An arginine-rich surface poses an awkward chemical problem. Each arginine ends in a charged, well-hydrated group that is costly to bury, and carries it on a flexible hydrocarbon stalk, so a binder has to accommodate both. The site here is such a surface, on a YlxR family protein from Actinomycetota.

The target sequence, which may be one domain of the protein: MAPLRTCIGCRRTAPPGELQRVVRRPDGTLVIGRDLPGRGAWLCAGSLACVDLAARKRAFPRALRAEITPEAVTGLRAAVAERARMKGCATTGPETGTGPETGTREEYRR

The starting design, a 67-residue minibinder that meets it with two helices: PPLSREEKRIINSIIESLEDIIYDLQDILDELEARGNPEDAEIIRIIQIIIYYLDRIIEILERMLEQ

Backbone model:
């Protein structure tokens, strides 16, 4: 059975493929990467809501055992959003053949 | 009878402590899985069971706070 992990935001327990692992680098930035060395924390993949919930309950410094600045969380939020856009771009074939409509910010914002 | 404010503070403190234990156990789990040592399979399974029950306890405590 695949070992489950728990999201530090909403506490949902799920297989690692449904979550994203976050690590704090020595310069204080938060990066996404399953194989990165160091202490990590798990969040529902692609979920800006779970990033925000974790920030509100101060879960990042608790889970990572380090000081986490608001700027680091903002950077993580942007990285989560960027990965979600890249996955959306990669999943459609020519999709519909005509260029993407400008990655509408609405469907994304979220 | 409803919980007092002091009882609610104590329960919230316990919930945070249990969450912090879960975070530590998940970090240990990540390290053991990264090492890939087959002899760690049993410990990994036990850690997962402990995390499961800690989360169940947290759910019960959260329901007590909602009364």
């Amino acid at each position: 059975m695949a070992p489950l992990r728990t999201c530090i935001g909403c506490r949902r327990t799920a297989p690692p493929g449904e979550l994203q692992r976050v690590v704090r680098r020595p310069d204080g930035t938060l990066v996404i990467g399953r194989d990165l060395p160091g202490r990590g924390a798990w969040l529902c993949a692609g979920s800006l809501a779970c990033v925000d919930l974790a920030a509100r309950k101060r879960a990042f410094p608790r889970a990572l055992r380090a000081e986490i600045t608001p700027e680091a969380v903002t950077g993580l939020r942007a990285a989560v959003a960027e990965r979600a856009r890249m996955k959306g771009c990669a999943t459609t074939g020519p999709e519909t053949g005509t260029g993407p409509e400008t990655g509408t910010r609405e469907e994304y914002r979220r | 009878p409803p919980l007092s404010r002091e009882e609610k503070r104590i329960i919230n403190s316990i919930i945070e402590s249990l969450e912090d234990i879960i975070y530590d156990l998940q970090d240990i789990l990540d390290e053991l899985e990264a090492r890939g040592n087959p002899e760690d399979a049993e410990i990994i399974r036990i850690i997962q069971i402990i995390i499961y029950y800690l989360d169940r306890i947290i759910e019960i405590l959260e329901r007590m706070l909602e009364q």

All structures and binding effects here come from computation, and only experiments could confirm them. Each variant is built on, and compared with, the best design so far, which I call the reference.

Mutating the binder's tyrosine 23 to isoleucine is computed to be strongly unfavorable. From the first helix, the tyrosine ring rests against the target's Ile8, Arg62 and Ala63. Isoleucine keeps Ala63 and picks up target Arg39, but leaves the others, and binder Asp20 trades its salt bridge with target Arg62 for Arg39 and Arg65. The ring probably helps hold its charged neighbors in register.

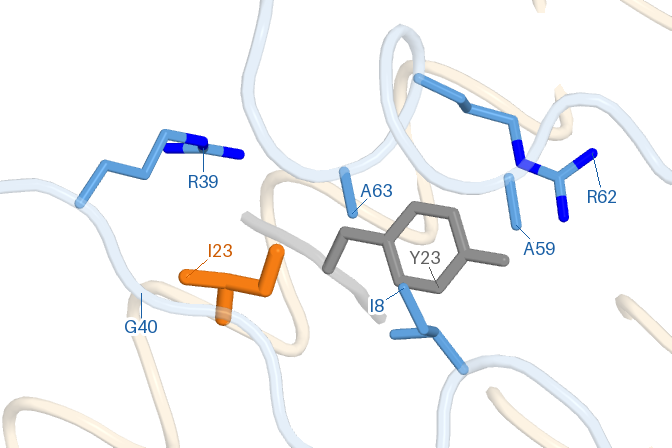
Tyrosine 23 (gray) to isoleucine (orange), with target residues including Ile8, Arg39, Arg62 and Ala63 in blue. Dashes in these pictures mark polar contacts in a single prediction; the text follows the consensus of the predictions, so the two can differ.

Changing aspartate 27 to asparagine leaves predicted affinity about the same, so the reference stays. The first-helix salt bridge to target Arg39 disappears, and the asparagine finds no lasting partner. The binder shifts, its Glu19 losing target Lys57 and Arg62 while its Asn12 and Ile15 reach Arg62 and its Glu16 pairs with target Arg65. The new contacts may offset the losses.

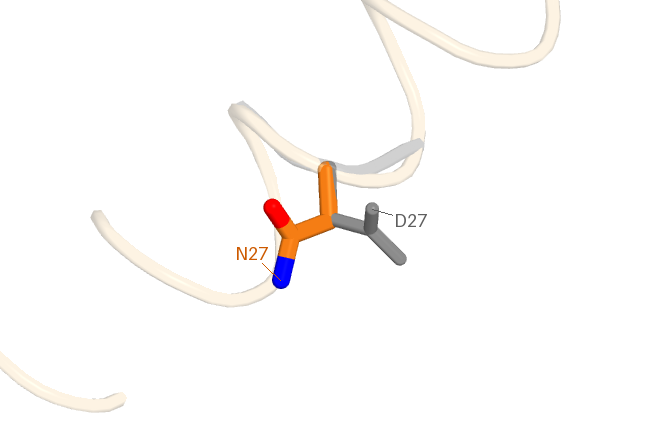
Aspartate 27 to asparagine, with the old binder laid onto the new pose and no target residue near enough to draw.

With aspartate 30 changed to tyrosine, the design ranks worse. This first-helix aspartate bridges the target's Arg5 and Arg21 and hydrogen bonds to its Trp42. Tyrosine hydrogen bonds to Arg21 and the backbone of target Arg34, but these neutral interactions apparently cannot replace a carboxylate shared between arginines.

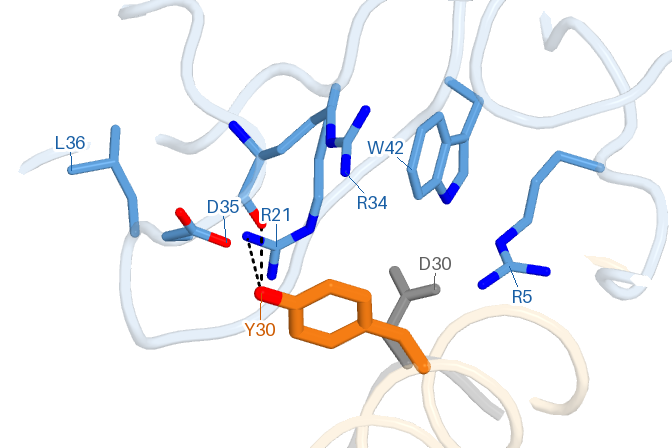
Aspartate 30 to tyrosine, near target Arg5, Arg21, Arg34 and Trp42.

Predicted affinity decreases sharply on mutating tyrosine 23 to glutamate. The new acid forms a salt bridge with target Arg39, but the ring's contacts are gone, the binder moves, and its Glu19 parts from target Arg11 and Lys57. Even on a positive surface, an added negative charge seems a poor exchange for this packing.

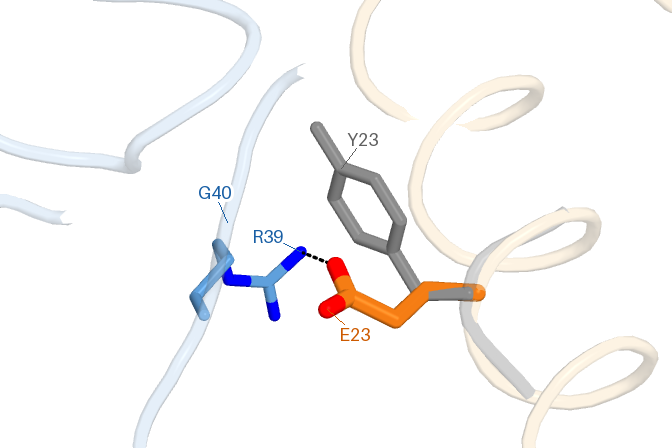
Tyrosine 23 to glutamate beside target Arg39 and Gly40, with the old binder superimposed on the new pose.

The mutation of aspartate 20 to tryptophan is predicted to be severely damaging. In the reference, this first-helix aspartate pairs with target Arg62. The variant cannot be placed reliably on the target, so there are no new contacts to interpret. Lost charge and added bulk are both plausible causes.

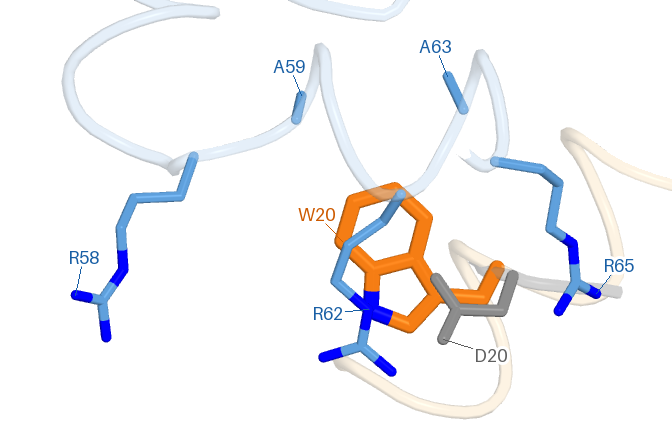
Aspartate 20 to tryptophan, with target residues including Arg58, Arg62 and Arg65.

On the second helix, glutamine 48 to aspartate is computed to be unfavorable. Both side chains touch target Pro3, but only glutamine hydrogen bonds to the backbone of target Leu4. Aspartate is shorter and has no side-chain hydrogen to donate, either of which could explain the loss.

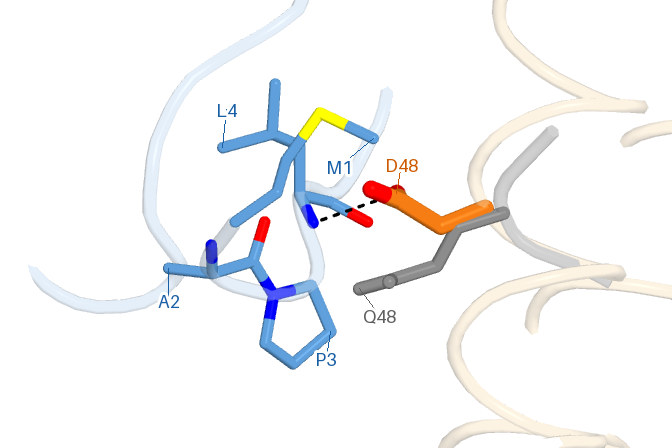
Glutamine 48 to aspartate, alongside target Met1, Ala2, Pro3 and Leu4.

Shortening glutamate 19 to aspartate makes the design rank far worse. From the first helix, glutamate reaches the target's Arg11, Lys57 and Arg62, whereas aspartate reaches only Arg11. The charge is unchanged, which suggests that the extra methylene is what puts the carboxylate within range of the whole cluster.

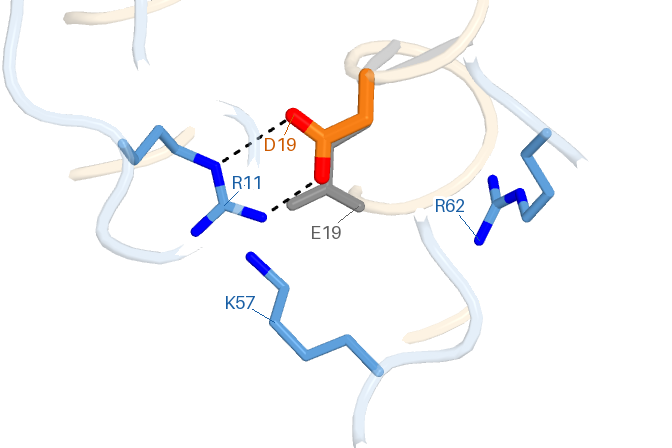
Glutamate 19 to aspartate, with target Arg11, Lys57 and Arg62.

The variant taking tyrosine 23 to lysine is far inferior by the score. Lysine makes no stable contact where the ring lay against target Ile8, Arg62 and Ala63, and the binder repositions, breaking the bridge from its Asp20 to Arg62. Repulsion may contribute, but aliphatic, acidic and basic replacements all fare badly, so the missing ring is the likelier common cause.

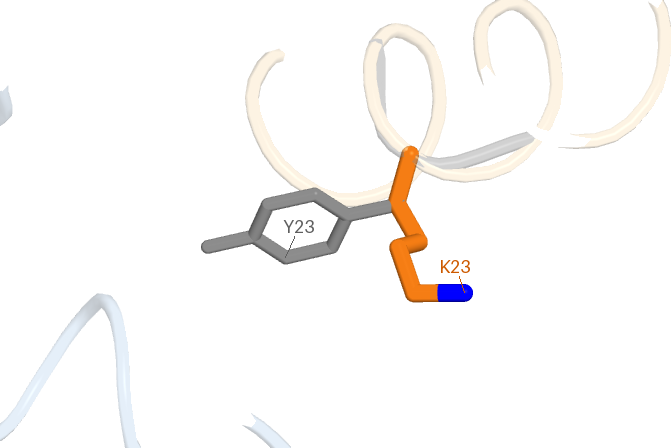
Tyrosine 23 to lysine, with the old binder overlaid on the new pose and no target residue within drawing range.

Converting glutamate 19 to tryptophan brings a large decrease in predicted affinity. The indole lies against target Thr6 and Arg11, but the position's salt bridges are all lost. Binder Glu16 gains one to target Arg62, which seems too little compensation. As with aspartate, nothing at position 19 now spans the basic cluster.

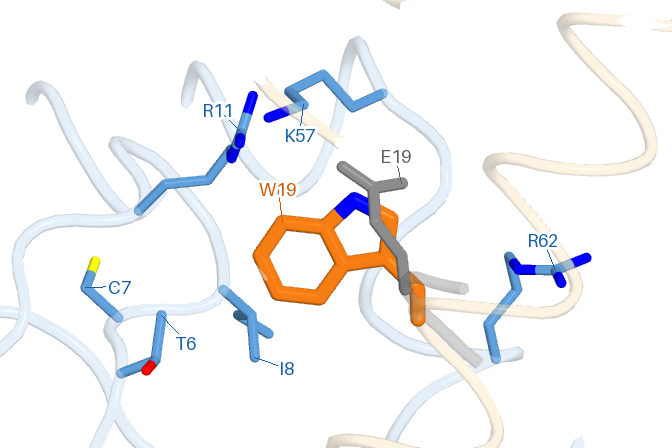
Glutamate 19 to tryptophan, among target residues including Thr6, Arg11, Lys57 and Arg62.

Predicted affinity increases when aspartate 55 is mutated to leucine, and this variant becomes the reference. The second-helix aspartate forms a salt bridge with target Arg11, while leucine fits against both Arg11 and target Thr6. Binder Gln26 loses a hydrogen bond to Thr6 along the way. Since the binder's Glu19 and Glu62 already pair with Arg11, covering its stalk may be worth more than offering another acid.

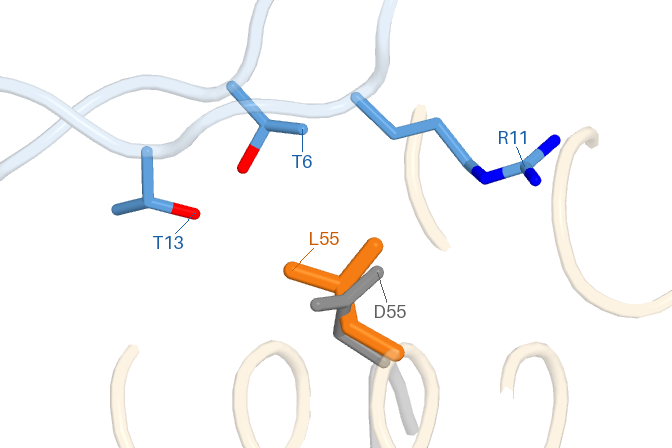
Aspartate 55 to leucine, with target Thr6, Arg11 and Thr13.

One helical turn along, isoleucine 58 to serine is predicted to be very damaging. Isoleucine lies against target Arg11, and serine replaces that packing with a hydrogen bond. Together with position 55, this suggests that nonpolar contact around this arginine matters more than an additional polar partner.

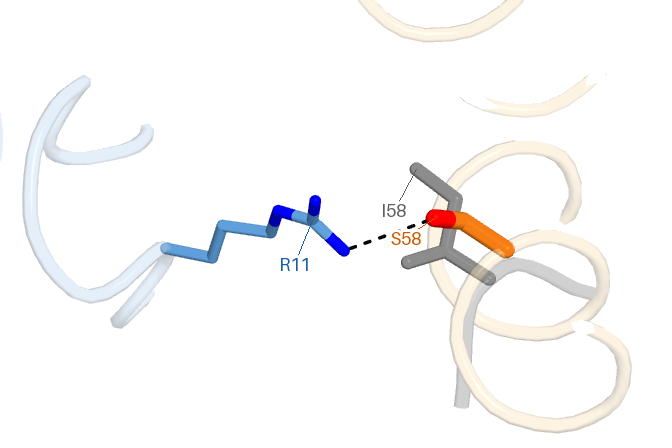
Isoleucine 58 to serine, next to target Arg11.

Enlarging leucine 55 to phenylalanine is computed to be highly unfavorable. The ring touches the same target residues, Thr6 and Arg11. Binder Gln26 regains its hydrogen bond to Thr6, while binder Gln48 loses its bond to the backbone of target Leu4. These changes hardly explain so large a drop, though a bulky, rigid ring may fit less well.

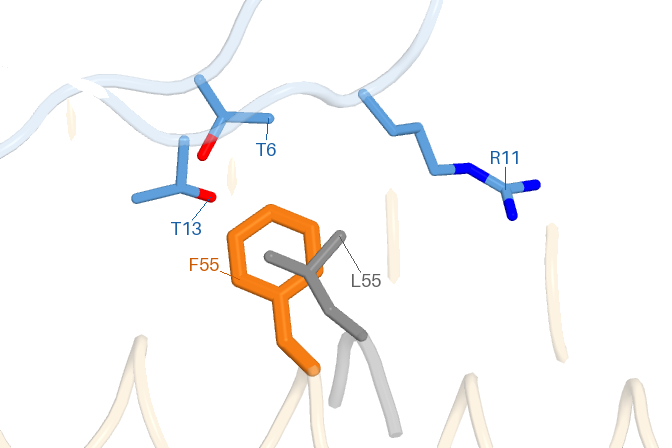
Leucine 55 to phenylalanine, with target Thr6, Arg11 and Thr13.

Isoleucine 15 to threonine is predicted to be tolerated, with essentially no change in rank, and is not carried forward. Either side chain only grazes target Arg11 from the first helix, so there is probably little at stake here.

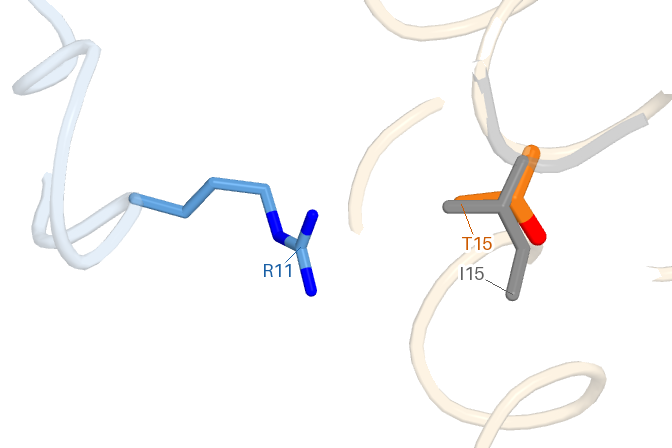
Isoleucine 15 to threonine, shown with target Arg11.

Mutating glutamate 19 to asparagine gives a variant that ranks worse. The short, neutral amide scarcely reaches target Arg11 and cannot make glutamate's salt bridges to it or to target Lys57 and Arg62. Binder Glu16 again forms a bridge to Arg62. The penalty is milder than for aspartate, though against a different reference, and the contacts do not clearly say why.

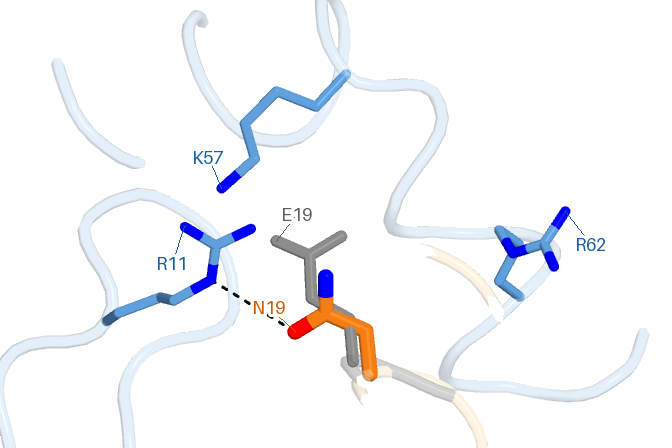
Glutamate 19 to asparagine, with target Arg11, Lys57 and Arg62.

Trimming glutamine 26 to asparagine is predicted to be advantageous, and it joins Leu55 in a new reference. This first-helix residue keeps its contact with target Arg5 and its hydrogen bond to the backbone of target Thr6, but no longer lies against Thr6. Binder Ile22 now does so, and binder Leu29 meets Arg5, although binder Glu33 leaves target Pro3. The shorter amide may let its nonpolar neighbors settle closer.

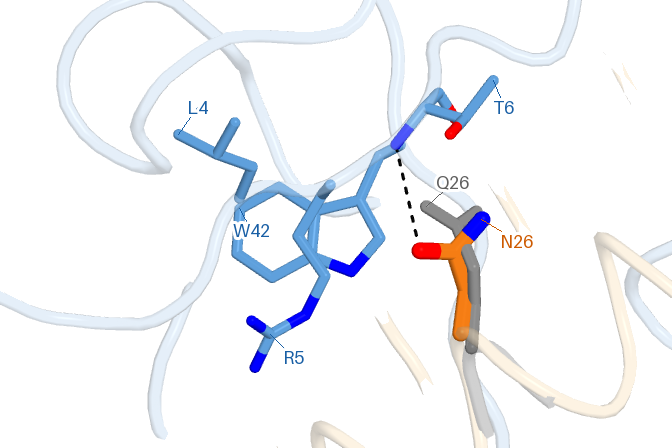
Glutamine 26 to asparagine, near target Leu4, Arg5, Thr6 and Trp42.

Changing aspartate 30 to glutamine decreases predicted affinity. Glutamine hydrogen bonds to target Arg5 and the backbone of target Arg34, and touches target Arg21, but the salt bridges and the bond to target Trp42 are gone. The binder's Asn26 and Leu29 also lose their packing against Arg5. As with tyrosine, a larger neutral group seems unable to stand in for the compact acid.

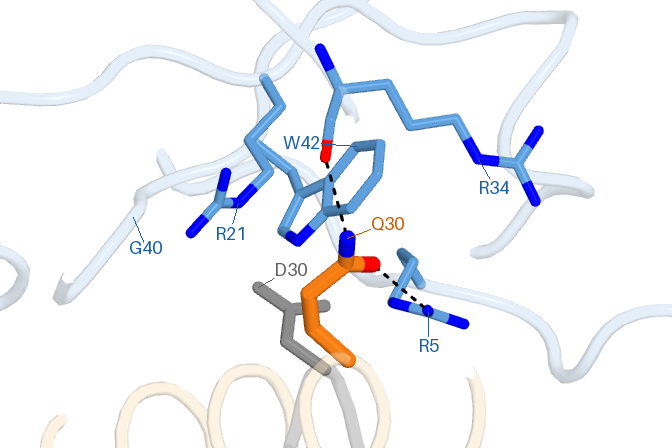
Aspartate 30 to glutamine, with target residues including Arg5, Arg21, Arg34 and Trp42.

The best design overall carries aspartate 55 to leucine and glutamine 26 to asparagine. It ranks far better than the start, and its interface is predicted with confidence.

Its sequence: PPLSREEKRIINSIIESLEDIIYDLNDILDELEARGNPEDAEIIRIIQIIIYYLLRIIEILERMLEQ

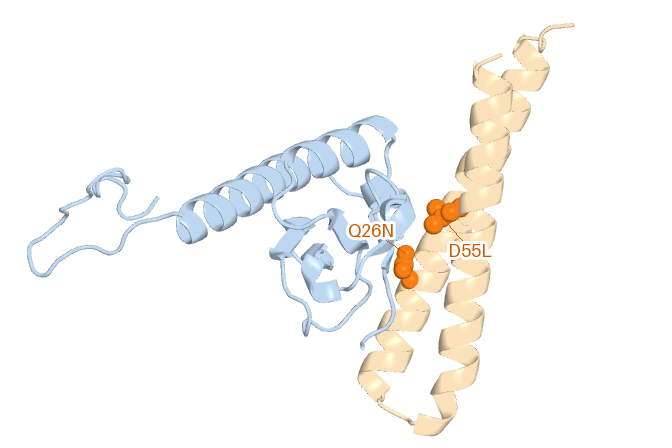
The whole final complex, with the target pale blue, the binder pale orange and the binder's mutated Asn26 and Leu55 side chains as orange spheres.

For this target, the predictions favor precisely placed acids combined with nonpolar cover for the arginines. On the binder's first helix, that means a glutamate at 19 long enough to span target Arg11, Lys57 and Arg62, an aspartate at 30 between target Arg5 and Arg21, and the tyrosine ring at 23 against target Ile8, Arg62 and Ala63. Binder Asp20 also looks worth keeping, though it is compared only with tryptophan. On the second helix, the predictions favor medium-sized aliphatic side chains at 55 and 58 against target Arg11. Amides suit the target's backbone, with asparagine at binder position 26 and glutamine at 48.

Binder positions 15 and 27 each accept the one substitution tried. What the predictions disfavor is shortening or neutralizing the acid at 19, neutralizing the one at 30, removing the ring at 23, putting aspartate at 48 or serine at 58, and introducing bulky aromatics at 19, 20, 30 or 55.